# Fitting a minibinder to a Halomonas DUF2835 protein

A tryptophan stands out on this DUF2835 domain-containing protein from Halomonas: its backbone pairs with a strand of our 91-residue minibinder, while its side chain meets a helix. All structures and binding outcomes here are computed, and none is measured.

Target: MPSIDVILHLSPDECLAHYEGRVANVRTRSVDGRWVVFPSDAIRRVVGKNGVHGVFRLEFSAQGRFTSIHPLSYR

Starting binder: SKYYNPEDDKNKIAILDKDENGRPYIIGMPPFESSLAEAFMEVILEEVDSEEDLDAFEEKLDEYVEENGKPEEEAKKFMKKLRKEFRERRQ

The two are predicted to dock like this:
Amino acid sequence: MPSIDVILHLSPDECLAHYEGRVANVRTRSVDGRWVVFPSDAIRRVVGKNGVHGVFRLEFSAQGRFTSIHPLSYR
Amino acid sequence: SKYYNPEDDKNKIAILDKDENGRPYIIGMPPFESSLAEAFMEVILEEVDSEEDLDAFEEKLDEYVEENGKPEEEAKKFMKKLRKEFRERRQ
């Protein structure tokens, strides 16, 4: 399954903007320097009490559909 | 199926990669009129440096559209807007 590892740094307030639909997309950098834009719904799966911070693996189908997100640098 | 259904594209991610010559190309494309596609256009504009980069990008986009049965008219509108924005930012 294709994947890309991305760097996220979102405060709780920034996460709330995504939950409320005020910002529909997350724009970030992959670890290897590529630009990645993905739907905000993915954040719901990895948000903690201090927002979203660290390196995450995004998995997607061969057709580009987002399937999962997992933390790599936060345990 | 050959029929395009925009609901199938709602959760697509967009990734901008570069070939061996440093020219940008896409890996996956959300619905062309979606907010995700609009955000992605901004990313593309940051990475293209010339009309040749846009020509190469369009060539890859056309291949993607053909291979995946995407709506050609919307792709053409997206490219027209992208070129207009590129020219306005440079001139």

The binder's first strand runs along target Trp35 and Val37, its second helix covers target Asn25, Arg27 and Trp35, and its first helix and the following loop meet target Gln63 through Phe66. Mutations always refer to the binder, and each trial is compared with the working design, the best so far.

## Trial 1

Ala14Val + Leu36Glu + Glu42Asn + Glu47Gly is predicted to render the binder much less sticky. No reliable pose emerges, so explanations are inferences. Glutamate puts a charge where leucine packed against target Val37 and Phe38, and glycine removes the side chain that hydrogen-bonded to target Trp35.

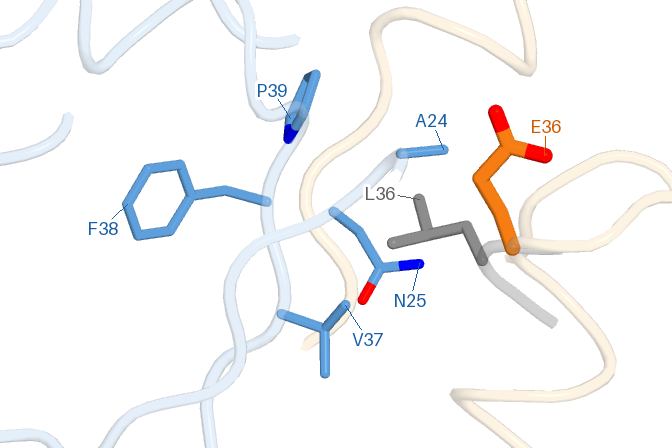
Leu36Glu near target Asn25, Val37 and Phe38, with the old side chain gray, the new one orange and target residues blue. Only one of the repeated predictions is pictured each time, with dashes for its possible hydrogen bonds; the text follows the consensus of the predictions, so the two can differ.

## Trial 2

Once Ala14Ile + Leu36Ala + Val43Ile is introduced, the design becomes a weaker predicted binder. Its placement is uncertain. Binder Ala14 had paired with target Val37, and binder Val43 lay against target Arg27 and Trp35. Extra bulk could crowd either spot, but that cannot be separated from the shortening of binder Leu36.

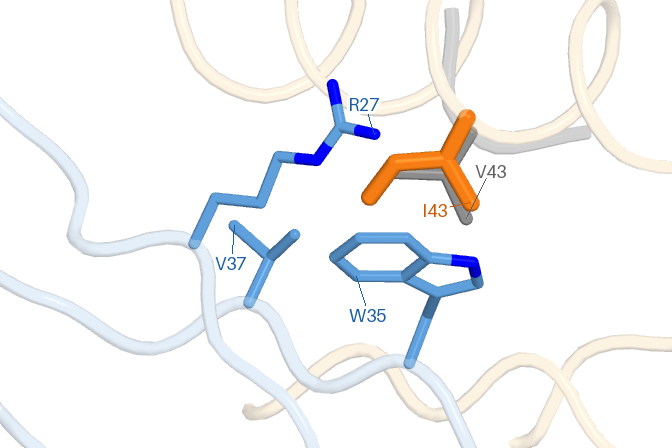
Val43Ile beside target Arg27, Trp35 and Val37.

## Trial 3

The computed effect of Asp8Glu + Ile15Pro + Glu46Ile on binding is unfavorable. The complex is poorly defined, but proline is a natural suspect: it distorts strands, and it replaces an isoleucine nestled among target Ile4, Arg34, Val36 and Phe60. Binder position 46 also loses the charge that paired with target Arg27.

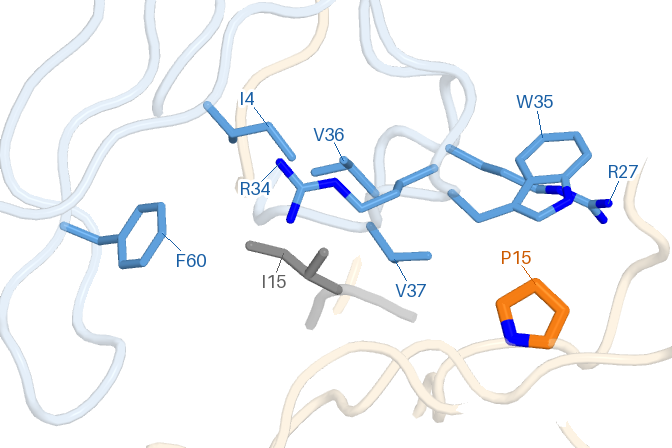
Ile15Pro laid onto the earlier design's pose, with target Ile4, Arg34, Val36 and Phe60.

## Trial 4

For the Glu7Arg + Asp8Asn + Ile13Leu variant, predicted binding strength shrinks. There is no trustworthy pose to inspect. Asparagine cannot keep binder Asp8's salt bridge to target Arg65, and leucine's different branching may fit less well against target Phe38, Phe60 and Phe66.

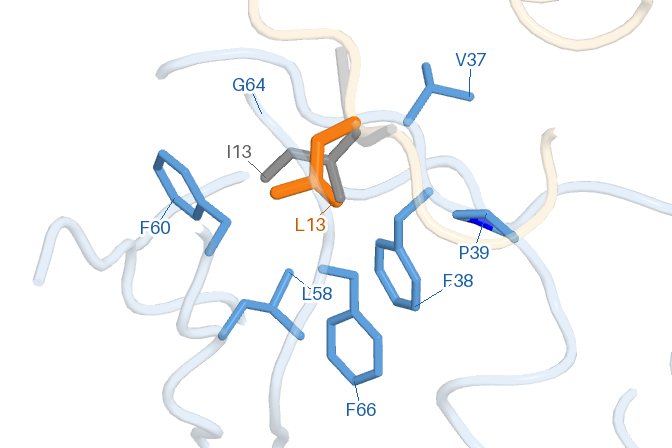
Ile13Leu among target Phe38, Phe60 and Phe66.

## Trial 5

Ala14Asp + Phe40Val + Glu46Lys leaves the modelled binder less sticky. It finds no convincing placement. Aspartate brings a charge to the backbone pairing with target Val37, which may be costly. Binder Phe40 only grazed that valine, while binder Glu46 formed a salt bridge with target Arg27; their shares in the loss are unknown.

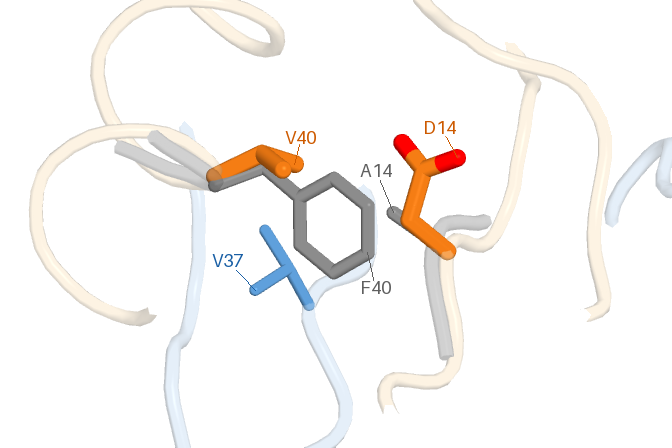
Ala14Asp and Phe40Val beside target Val37.

## Trial 6

With Glu7Arg + Asn11Asp + Leu16Ile + Glu42Arg, the design is expected to bind much more weakly. Binder residues 11 and 16 held target Phe66 and Trp35 through backbone bonds, which the replacements could in principle keep. The added arginines might repel target Arg65 and Arg27, but without a dependable pose the cause stays open.

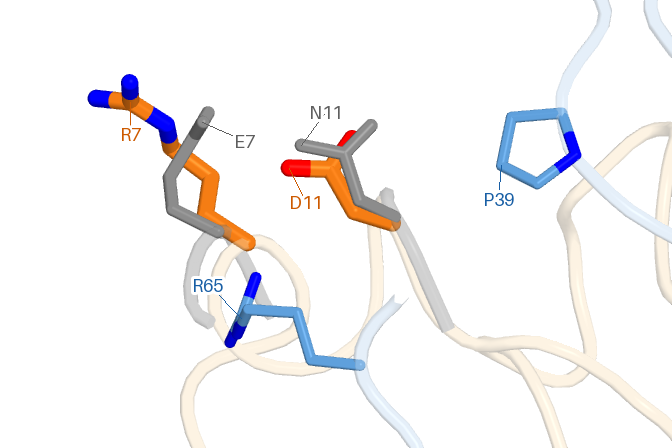
Asn11Asp and Glu7Arg near target Pro39 and Arg65.

## Trial 7

The predicted effect of Lys12Ser + Gly28Tyr + Ser35Glu is strongly favorable. Glycine on the binder's second strand made no lasting contact, whereas tyrosine lies against target Phe60, Ala62, Gln63 and Gly64. Binder Leu16 also gains packing against target Trp35.

In exchange, binder positions 12 and 35 give up hydrogen bonds to target Gln63 and Asn25, binder Ile13 leaves target Phe38, and binder Asp17 loses its salt bridge to target Arg34. The surface buried by the new ring plausibly outweighs all this, though the tyrosine is not tested alone. This becomes the working design.

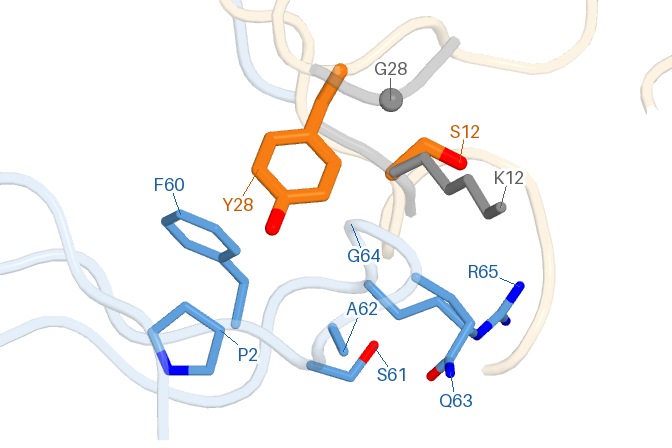
Lys12Ser and Gly28Tyr beside target Phe60, Ala62, Gln63 and Gly64.

## Trial 8

For Asn11Gly + Ile13Met + Ala14Ile, computed binding strength falls sharply. All three positions keep their backbone bonds, methionine reaches target Phe38, Leu58, Phe60 and Phe66, and the new isoleucine touches target Val37. Although binder Leu36 loses target Phe38, the contacts hardly explain the drop. Glycine may destabilize the first helix.

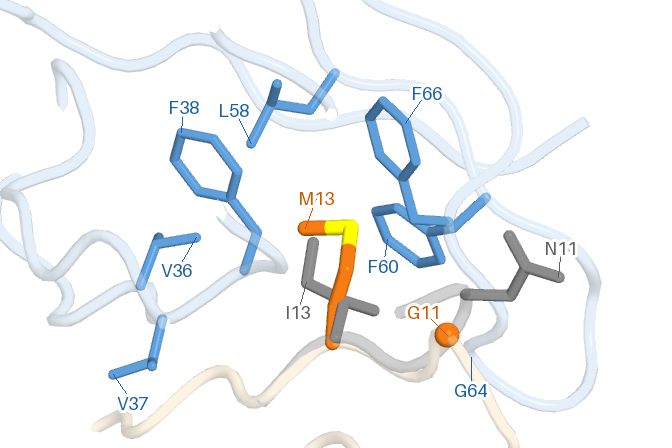
Ile13Met and Asn11Gly with target Phe38, Leu58, Phe60 and Phe66.

## Trial 9

Asn11Glu + Ile13Thr + Leu36Met makes the binder far less sticky in the prediction. Threonine adds a hydrogen bond to the backbone of target Gly64 but loses isoleucine's packing against target Val36 and Phe60, probably a poor trade in so greasy a patch. Glutamate retains the backbone bond to target Phe66, and methionine keeps leucine's contacts while adding target Pro39.

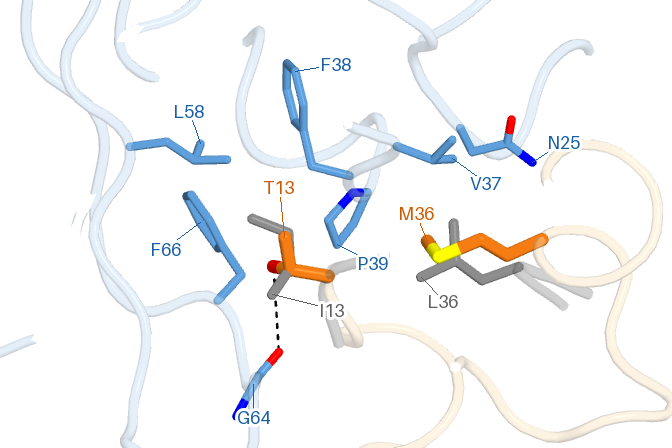
Ile13Thr and Leu36Met with target Val37, Phe38, Pro39 and Gly64.

## Trial 10

Once Ala14Ile + Tyr28Lys + Glu38Asp is introduced, predicted binding becomes much weaker. No pose is well supported. Lysine is probably a poor substitute for a flat ring against target Phe60 and its adjoining loop, and isoleucine may crowd the strand pairing. Binder Glu38 had no persistent contact, though aspartate suits helices less well.

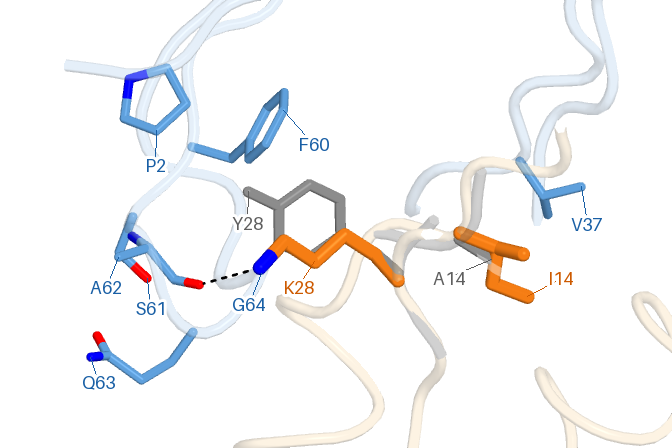
Tyr28Lys and Ala14Ile with target Val37, Phe60, Ala62 and Gln63.

## Trial 11

The modelled effect of Asn11Thr + Ile13Val + Asp17Glu is strongly unfavorable. Yet threonine adds a hydrogen bond to target Arg65, valine contacts target Leu58, Phe60 and Phe66, and glutamate forms a salt bridge with target Arg34 where aspartate only packed. These contacts leave the loss unexplained, although valine may fill the hydrophobic patch less completely.

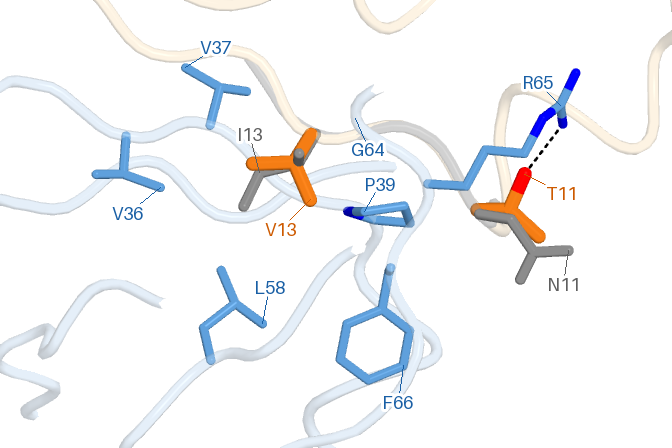
Ile13Val and Asn11Thr near target Leu58, Arg65 and Phe66.

## Trial 12

For Asp8Glu + Ile15Thr + Glu46Gly + Glu47Met, expected affinity shrinks greatly. The binder cannot be placed with confidence. Threonine brings a hydroxyl to the nonpolar surface of target Ile4, Val36 and Phe60, while the helix loses the glutamates that bonded to target Arg27 and Trp35. Either change could hurt.

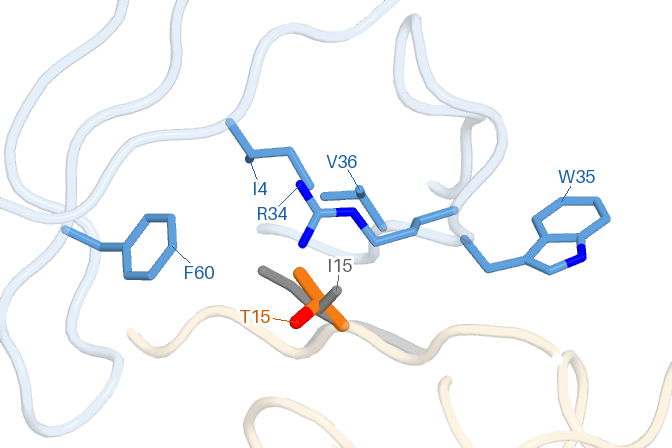
Ile15Thr among target Ile4, Arg34, Val36 and Phe60.

## Trial 13

Asp8Pro + Tyr28His + Glu46Asp is predicted to render the binder less sticky. Histidine touches target Gly64 but loses tyrosine's hold on target Phe60, Ala62 and Gln63, suggesting that a smaller, more polar ring covers too little. Aspartate keeps the salt bridge to target Arg27, while proline gives up a glancing contact with target Arg65.

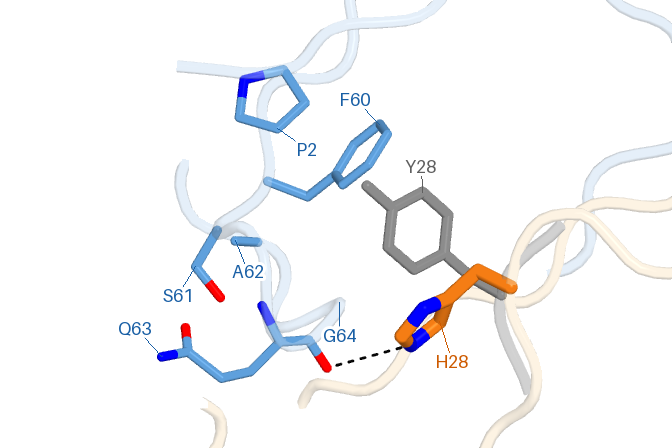
Tyr28His beside target Phe60, Ala62, Gln63 and Gly64.

## Trial 14

With Glu7Asp + Asn11Trp + Glu46Lys, the design becomes a tighter predicted binder. Tryptophan keeps the backbone bond to target Phe66 and adds packing against target Pro39, Asp41 and Phe66. Binder position 7, previously free, gains a backbone hydrogen bond with target Arg65. Lysine rests on target Trp35 in place of the salt bridge to target Arg27, which therefore seems dispensable. All three mutations enter the working design.

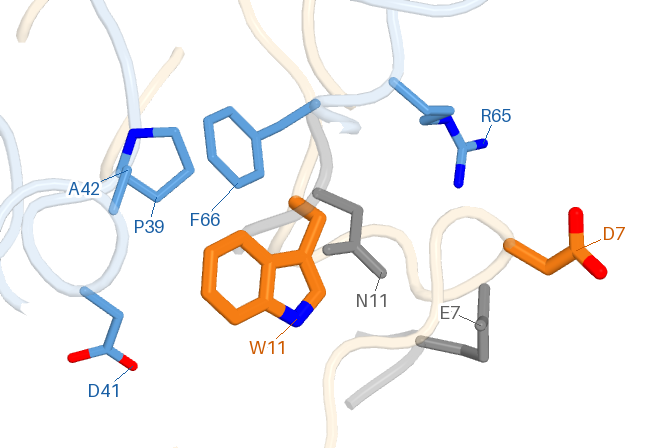
Asn11Trp and Glu7Asp with target Pro39, Asp41, Arg65 and Phe66.

## Trial 15

The computed effect of Trp11Asn + Ser34Gly + Leu36Ala + Lys46Glu is strongly favorable. Two mutations are reversions: asparagine gives up tryptophan's packing but leans on target Arg65, and glutamate stays against target Trp35. Alanine trades leucine's packing against target Asn25, Val37 and Phe38 for a backbone hydrogen bond to that asparagine. Binder Asp7 and Asp17 gain salt bridges to target Arg65 and Arg34, and binder Glu35 settles on target Ala24, though binder Ile15 loses target Val36.

The glycine makes no stable contact, but a more flexible loop and a smaller side chain nearby may let the helix seat better. Leu36Ala also appeared in the losing combination of trial 2, so the accompanying residues evidently matter. This becomes the working design.

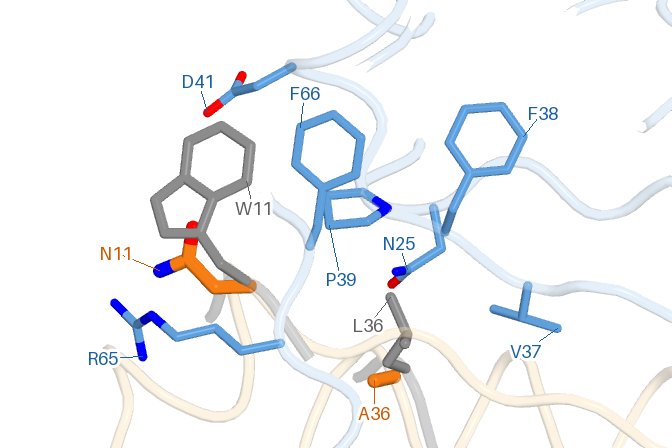
Trp11Asn and Leu36Ala with target Asn25, Phe38, Arg65 and Phe66.

## Trial 16

For Ile13Gln + Leu16Phe + Glu47Asp, predicted binding strength drops steeply. No credible pose remains. Glutamine puts a polar amide where isoleucine met target Phe38, Phe60 and Phe66. Phenylalanine may crowd target Trp35, and aspartate may be too short to keep glutamate's bonds to target Arg29 and Trp35.

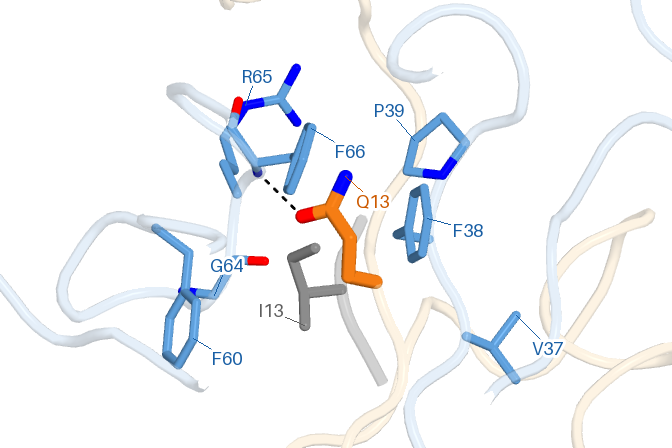
Ile13Gln among target Phe38, Phe60 and Phe66.

## Trial 17

Ile13Phe + Leu16Met + Phe40Ile + Val43Ile leaves the modelled binder much less sticky. The pose shifts, and binder position 13 loses target Phe38, Phe66 and its backbone bond to target Gly64, as though the ring were too large. Binder Ile15 and Tyr28 both leave target Phe60, and binder position 43 leaves target Val37. Binder positions 16 and 40 keep their contacts, and gains elsewhere, including a salt bridge to target Arg27, apparently cannot compensate.

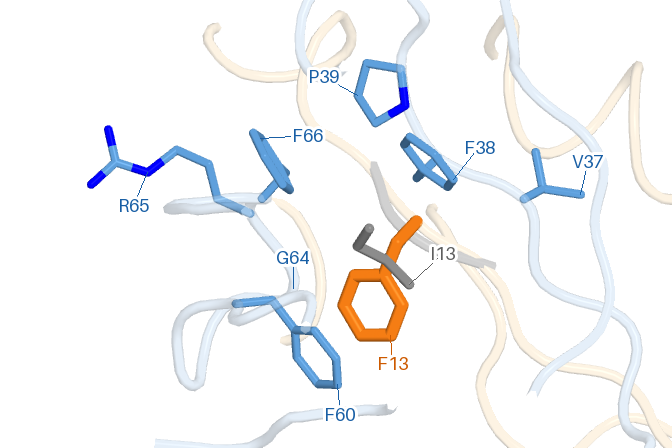
Ile13Phe with target Phe38, Phe60, Gly64 and Phe66.

## What this target wants

The best design comes from trial 15 and is predicted to bind far better than the start, with a confidently modelled interface. It carries Glu7Asp + Lys12Ser + Gly28Tyr + Ser34Gly + Ser35Glu + Leu36Ala.

Final binder: SKYYNPDDDKNSIAILDKDENGRPYIIYMPPFEGEAAEAFMEVILEEVDSEEDLDAFEEKLDEYVEENGKPEEEAKKFMKKLRKEFRERRQ

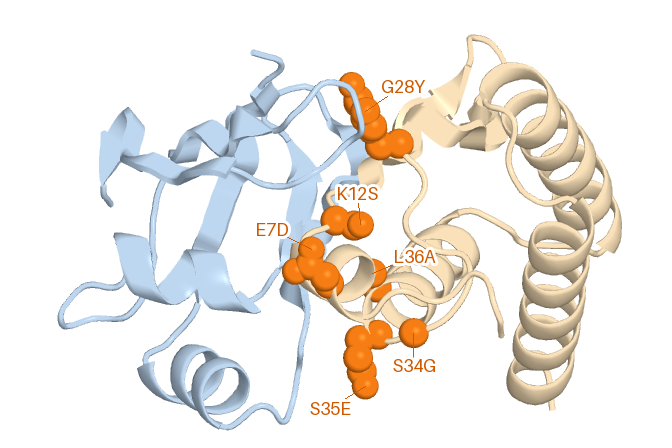
The final complex, with the target pale blue, the binder pale orange and side chains that differ from the start as orange spheres.

The predictions favor a binder strand paired with target Val37 and Trp35, carrying a small alanine at 14 and leucine at 16. Around target Phe60, they favor isoleucines at binder positions 13 and 15 and tyrosine at 28, which in the final model also hydrogen-bonds to the backbone of target Ala62. On the second helix, they favor binder Val43 and Glu47 against target Trp35, with compact residues at binder positions 34 and 36 near its start. Acidic side chains suit the surrounding arginines: binder Asp7 and Asp8 pair with target Arg65, binder Asp17 with target Arg34, and binder Glu47 with target Arg29.

Because every mutation comes in company, the cautions for individual binder positions are inferences. The predictions disfavor bulk or charge at 14, proline or a polar group at 15, histidine or lysine at 28, and loss of glutamate at 47. Above all, they favor keeping Ile13, since every combination that replaces it fares worse, whether the substitute is polar, smaller, larger or merely shaped differently.